A tryptophan on one of the target's helices sat in the middle of the site, with small hydrophobic side chains nearby and a run of lysines and arginines alongside. The target was the transcriptional regulator SlyA from Planctomycetia, and the starting design was a 94-residue minibinder. Every structure and outcome here came from prediction, and none from the bench.

The target's sequence: MLQYDFENSLGYWLTTTHQSYMRLFNERLAPHGITFRQAQLLGWLAIDGPMSQTELAARMLVEPPSLVGILDRAEQAKLIERRPCPNDRRVKQIHALPSAKKTWKQIAEVGREIRKQAMEGLTENEIRTLQRLLVKVRENVSPQTADTR

The starting binder: SGLSPLEIIDEMFYLLLVLRAYYFGDDDDDDDEDEEDKAEQRKLQAQMREYAAELGLEPPAGADVDIDKLSLAEKRAIAKGWLEFIRRARRKFQ

Here is the predicted structure of the unmutated complex.
Amino acid sequence: MLQYDFENSLGYWLTTTHQSYMRLFNERLAPHGITFRQAQLLGWLAIDGPMSQTELAARMLVEPPSLVGILDRAEQAKLIERRPCPNDRRVKQIHALPSAKKTWKQIAEVGREIRKQAMEGLTENEIRTLQRLLVKVRENVSPQTADTR
Amino acid sequence: SGLSPLEIIDEMFYLLLVLRAYYFGDDDDDDDEDEEDKAEQRKLQAQMREYAAELGLEPPAGADVDIDKLSLAEKRAIAKGWLEFIRRARRKFQ
Repeated sequence: MLQYDFENSLGYWLTTTHQSYMRLFNERLAPHGITFRQAQLLGWLAIDGPMSQTELAARMLVEPPSLVGILDRAEQAKLIERRPCPNDRRVKQIHALPSAKKTWKQIAEVGREIRKQAMEGLTENEIRTLQRLLVKVRENVSPQTADTR
Repeated sequence: SGLSPLEIIDEMFYLLLVLRAYYFGDDDDDDDEDEEDKAEQRKLQAQMREYAAELGLEPPAGADVDIDKLSLAEKRAIAKGWLEFIRRARRKFQ
């Protein structure tokens, strides 16, 4: 049996770094009663405004049925509601509510703090290089899209 | 400000996230917005414009329009313009 050294693969480092980042994110959000999935959905609604469940699922990279429980809990928490689209009343759009303002501000602050912690000890040049390299790697492993940062 | 260009761009992104909290809801909800919220929006927008000037870059279209003259949809469109501004600035200063 071949011995496989996961620690010498790019995939290992991407996966473990992401897991560490998300664990810290969730730990900092837990006292506020906020989950990572709620942060994702509010973030997309803040960026793009109201959208259908199908459109939101595409942005979150999940199947639309996977959102049902997430949306139900977010609506129960007064973070979102579903409304008929003004331009096509048969389509329901998901709206972030004004009552989500405090929640979103908390998410934004946590994200800012974690970003500062993650970049600690890196020079400006190292930060720029890391971002550029990650963008390139993501492009190499993604379906063709026009929307890169 | 004493911040490097990268630090300014990161701060602008944070301010934009905070600003977008005021754009939750729809135009029917906009009538309930109090004067304290409007004052905070104006303060955040002014700070965004000041940072843009410090970077030597033009702010997006509509960024200087009085918020009382903007629908929520227009405010969101201007916020998307700020996201494009930030992406452009990151490319310039990388």

That tryptophan was the target's W104. The binder laid its first helix across it, with the following loop reaching toward the target's A96 and its third helix nearby. Each variant mutated the binder and was compared with the parent, the best design up to that point.

Y14W+A21L was predicted to be severely damaging. In the parent, Y14 rested on the target's A108 and R112, and A21 on its K101 and K105. The variant could not be placed on the target with confidence. Both side chains grew, so crowding was plausible, but neither could be singled out.

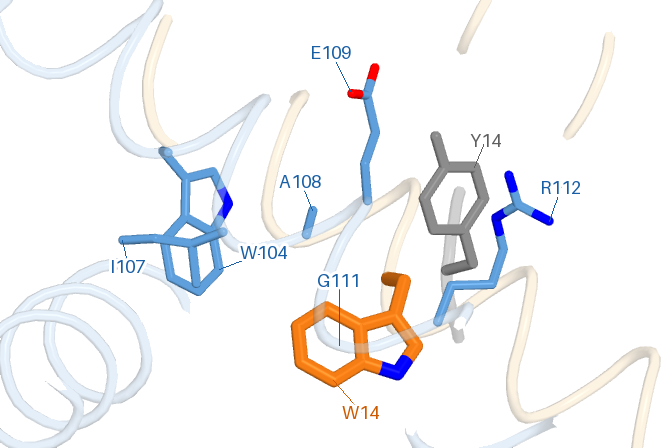
Y14W near the target's W104, A108, E109 and R112, with the old side chain gray, the new one orange and target residues blue. In every panel, a dashed line is a polar contact in that particular model; the description keeps to bonds found in a majority of the models.

L6W+E7Q outperformed the starting design in silico. Where leucine had reached only the target's E124, tryptophan spread across M119, E124, I127 and R128. Glutamine, meanwhile, removed a negative charge from beside E124. Broader packing and less repulsion could both have contributed, and the pair was carried forward as the new parent.

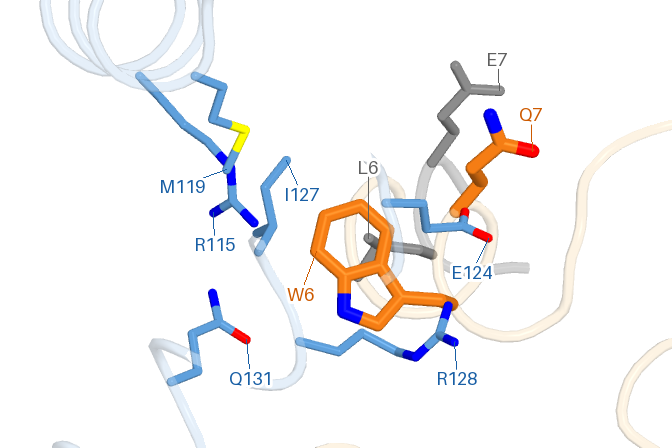
L6W+E7Q beside the target's M119, E124, I127 and R128.

D10P+R91H was expected to hurt. The binder's D10 had formed a salt bridge with the target's R115, which proline could only lean against. Proline also lacks the backbone NH that a helix needs. Position 91 had no stable contact either way, making D10P the likelier culprit.

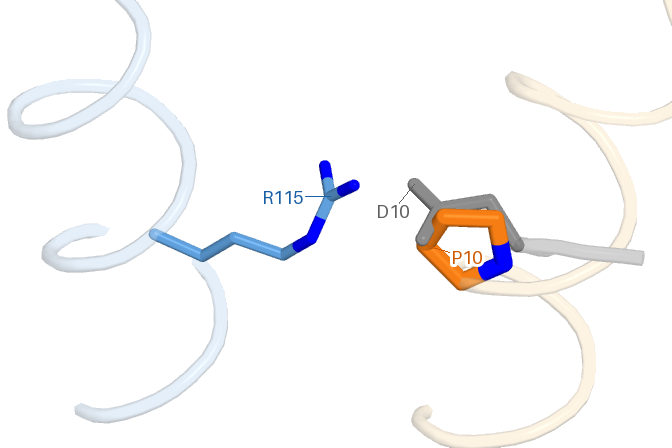
D10P next to the target's R115.

D26E+A79E underperformed in silico. The longer acid at binder position 26 lost the salt bridge to the target's R83 and merely grazed P98. At position 79, a faint contact with the target's I47 disappeared, and the binder's R76 also let go of I47 and G49. The cost could have arisen in either place.

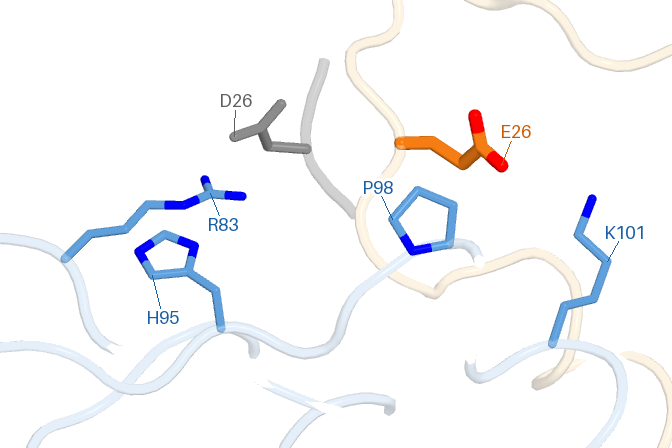
D26E with the target's R83 and P98.

For G25F+R76Q, the prediction was damaging. G25 had made a backbone-to-backbone hydrogen bond with the target's A96. Phenylalanine gave that up to pack among L42, A46, W104 and their neighbors, where the binder's F24 had been sitting, and the pose shifted. Glutamine lost R76's hold on the target's A46, I47 and G49. The new hydrophobic contacts apparently did not repay the disruption.

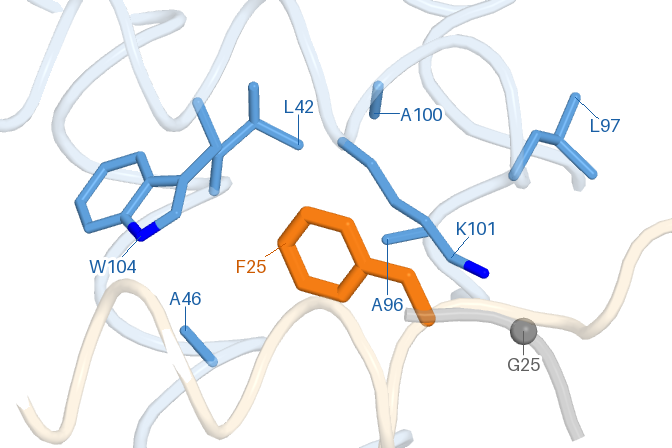
G25F among the target's L42, A46, A96 and W104.

R20E+R90S was predicted to be tolerated, with no clear gain, so the parent stayed. Glutamate only brushed the target's A46 and W104, on which R20 had packed. Serine removed a positive charge from near the target's R115. Either both mutations mattered little, or a loss and a gain canceled.

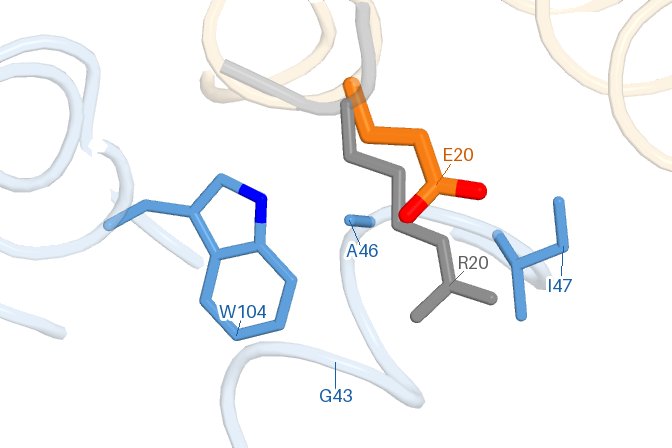
R20E near the target's A46, I47 and W104.

S4L+Y23V fell short of the parent in silico. The binder's S4 had hydrogen-bonded to the target's E124, while leucine could only pack against it, a poor partner for a carboxylate. Valine lost Y23's marginal contact with the target's A46. The missing hydrogen bond offered the simpler explanation, though it was not isolated.

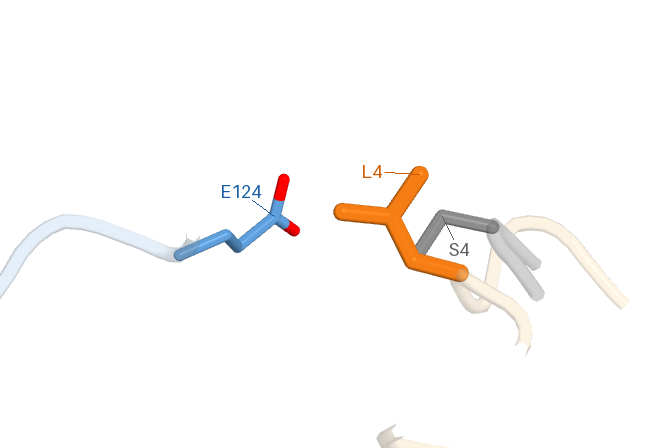
S4L beside the target's E124.

D26P was expected to make little difference and was not kept. Proline, easier to accommodate in a loop than in a helix, packed on the target's R83 in place of the salt bridge. That bridge thus looked dispensable, and its loss alone was unlikely to explain D26E+A79E.

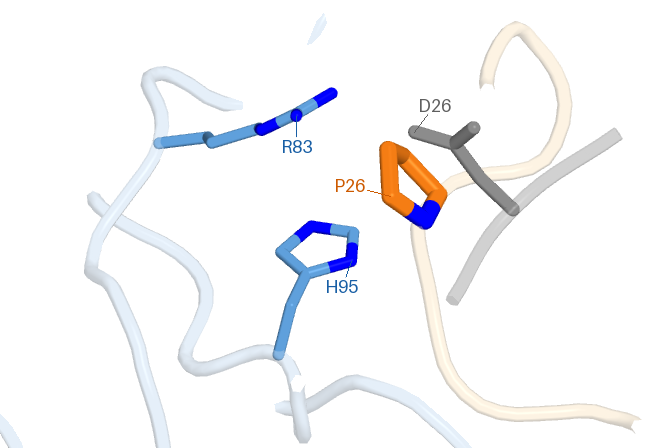
D26P with the target's R83 and H95.

D29E came out level with the parent in silico. The binder's loop traded packing on the target's P98 for another salt bridge to R83. Exposed charge pairs often add little, since water already satisfies both partners.

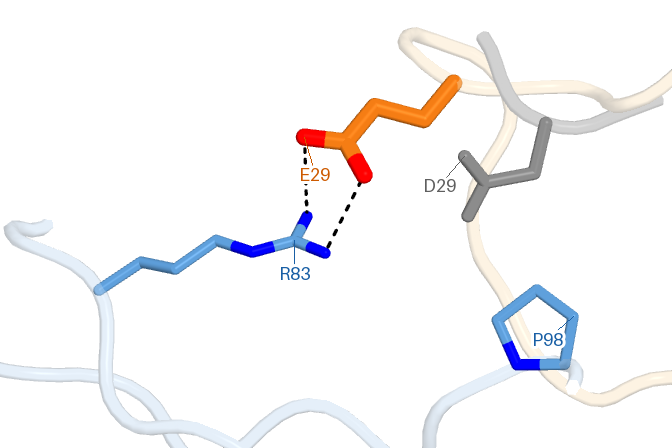
D29E with the target's R83 and P98.

L17A was predicted to be tolerated, without displacing the parent. This binder position hydrogen-bonded to the target's W104 through its backbone, which alanine did equally well. The leucine side chain seemed to contribute little.

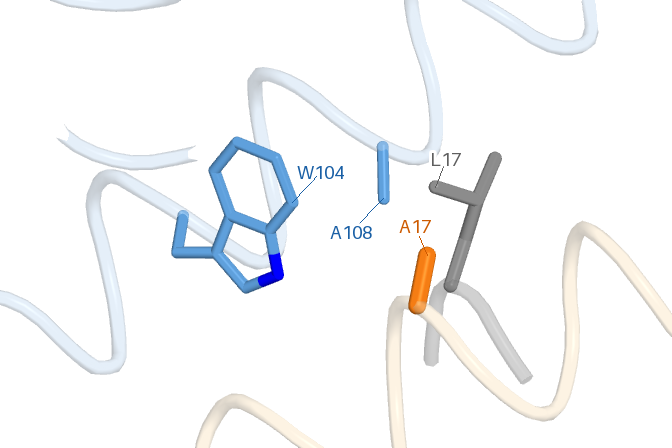
L17A next to the target's W104 and A108.

S4M+E11M was expected to hurt badly. The binder lost both the hydrogen bond from S4 to the target's E124 and the salt bridge from E11 to its R112. Each methionine made only glancing contact, so two polar interactions were surrendered with almost no packing in return.

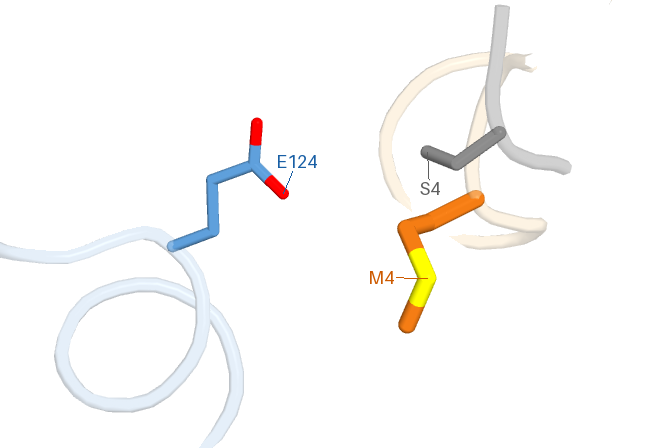
S4M beside the target's E124.

With S4Y+D29Y, the design underperformed in silico. One tyrosine lay against the target's E124 without serine's hydrogen bond, and the other packed on its R83 instead of P98. Three larger replacements for S4 had now lost that bond and done worse, which implicated the serine, although each had a companion mutation.

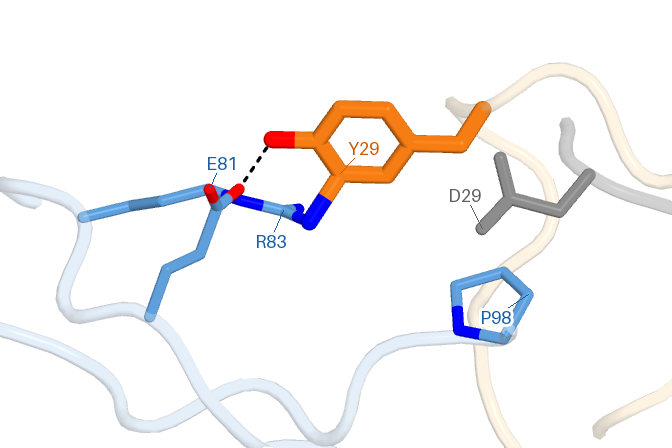
D29Y near the target's E81, R83 and P98.

F24I was predicted to be highly damaging. The binder's phenylalanine had filled a pocket lined by the target's L42, A46, A96, A100, K101 and W104. The shorter, branched isoleucine no longer reached L42 or W104, and the neighboring G25 lost its backbone hydrogen bond to the target's A96. As a lone mutation, this was strong evidence for F24 as an anchor, probably because its ring both filled the pocket and positioned the loop.

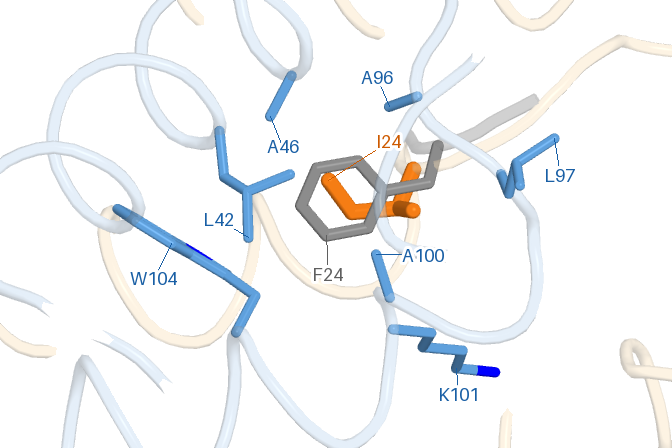
F24I among the target's L42, A46, A96, A100, K101 and W104.

Q7E+L83P was expected to hurt. Glutamate restored the like charge next to the target's E124. Proline removed the packing of the binder's L83 on the target's I47 and may have distorted the third helix, whose R76 also lost contacts. With two plausible faults, this did not establish the value of Q7 alone.

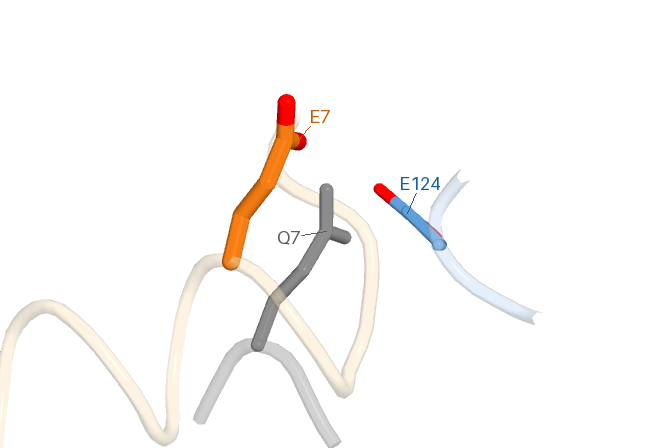
Q7E next to the target's E124.

D10N+Y14L underperformed by a wide margin in silico. Neutral asparagine could not keep the salt bridge to the target's R115. Leucine lost Y14's hydrogen bond to the target's E109 and most of its packing on R112. Both variants that replaced Y14 had fared very poorly, as expected if tyrosine's size and hydroxyl suited this spot, but neither changed it alone.

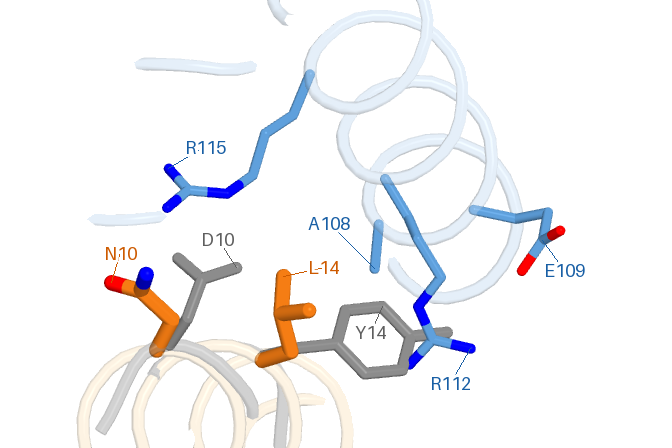
D10N+Y14L facing the target's A108, E109, R112 and R115.

R20L+R90Y was predicted to be advantageous. Leucine kept the packing on the target's A46 without bringing a charge to that hydrophobic patch. Tyrosine removed the like charge near the target's R115 and lightly touched Q131, while the binder's F13 and Y14 gained packing on R115 and A108. R20E+R90S had also relieved that repulsion and gained the same packing, to no net benefit, so leucine, tyrosine or both presumably added something more. This variant became the parent.

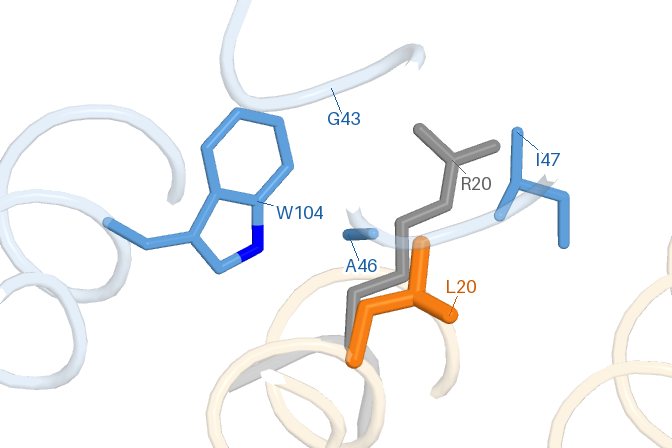
R20L near the target's A46, I47 and W104.

The prediction for F13W+R76F was severely damaging. Tryptophan lost F13's contact with the target's R115. Phenylalanine at binder position 76 kept only the target's G49, giving up A46 and I47, and the binder's K80 came away from I47 and D48. As with G25F+R76Q, replacing R76 went with a looser hold on this patch, though F13W may have shared the blame.

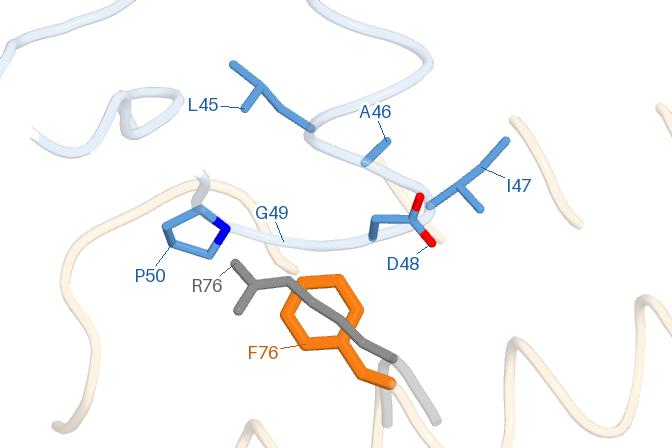
R76F with the target's A46, I47, D48 and G49.

Y23N outperformed the parent in silico and was kept. Tyrosine had hardly met the target's A46, whereas the compact asparagine packed on it and hydrogen-bonded to its backbone, a bond the binder's R76 now relinquished. The binder's L20 also gained the target's I47, Y90 settled on Q131, and the backbone of F93 bonded to R128. A well-placed amide seemed to seat the whole binder better.

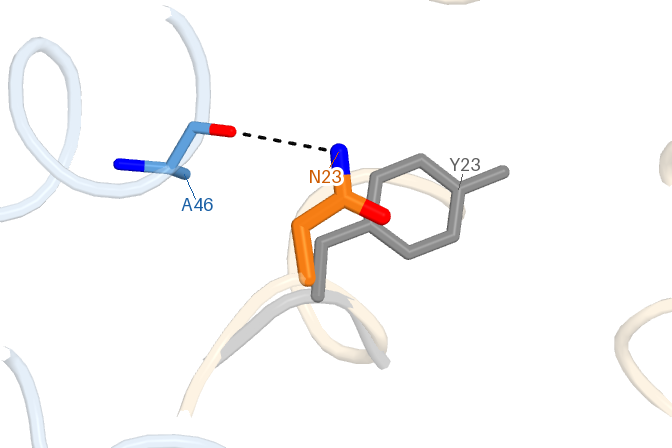
Y23N beside the target's A46.

That made L6W+E7Q+R20L+Y23N+R90Y the best design overall. It far outperformed the start in silico, with a confidently predicted interface.

Its sequence: SGLSPWQIIDEMFYLLLVLLAYNFGDDDDDDDEDEEDKAEQRKLQAQMREYAAELGLEPPAGADVDIDKLSLAEKRAIAKGWLEFIRRAYRKFQ

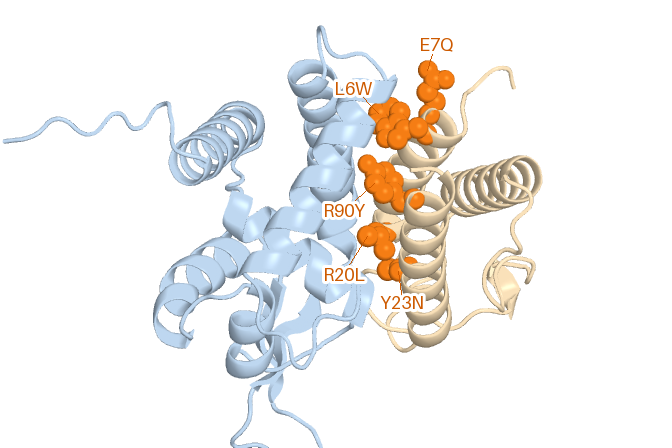
The final complex, with the target pale blue, the binder pale orange and the side chains that differ from the start as orange spheres.

So what did this target want? Above all, the predictions favored phenylalanine at binder position 24, in the pocket by the target's L42 and W104. They favored asparagine just before it, bonding to the target's A46 backbone, and probably glycine just after it, bonding to A96.

The other preferences rested on paired mutations and were less certain. Along the first helix, the predictions favored acids at binder positions 10 and 11 for the target's R115 and R112, with phenylalanine at 13 and tyrosine at 14. Near the target's E124, they favored serine at 4, tryptophan at 6 and a neutral residue at 7. Around the target's A46 and I47, they favored leucine at 20 and 83 and arginine at 76, and near its Q131, tyrosine at 90. Binder positions 17, 26 and 29 each tolerated a substitution.

The predictions argued against shrinking the anchor, putting proline inside a helix, leaving like charges face to face, and trading the polar contacts at binder positions 4, 10 and 11 for hydrophobic ones.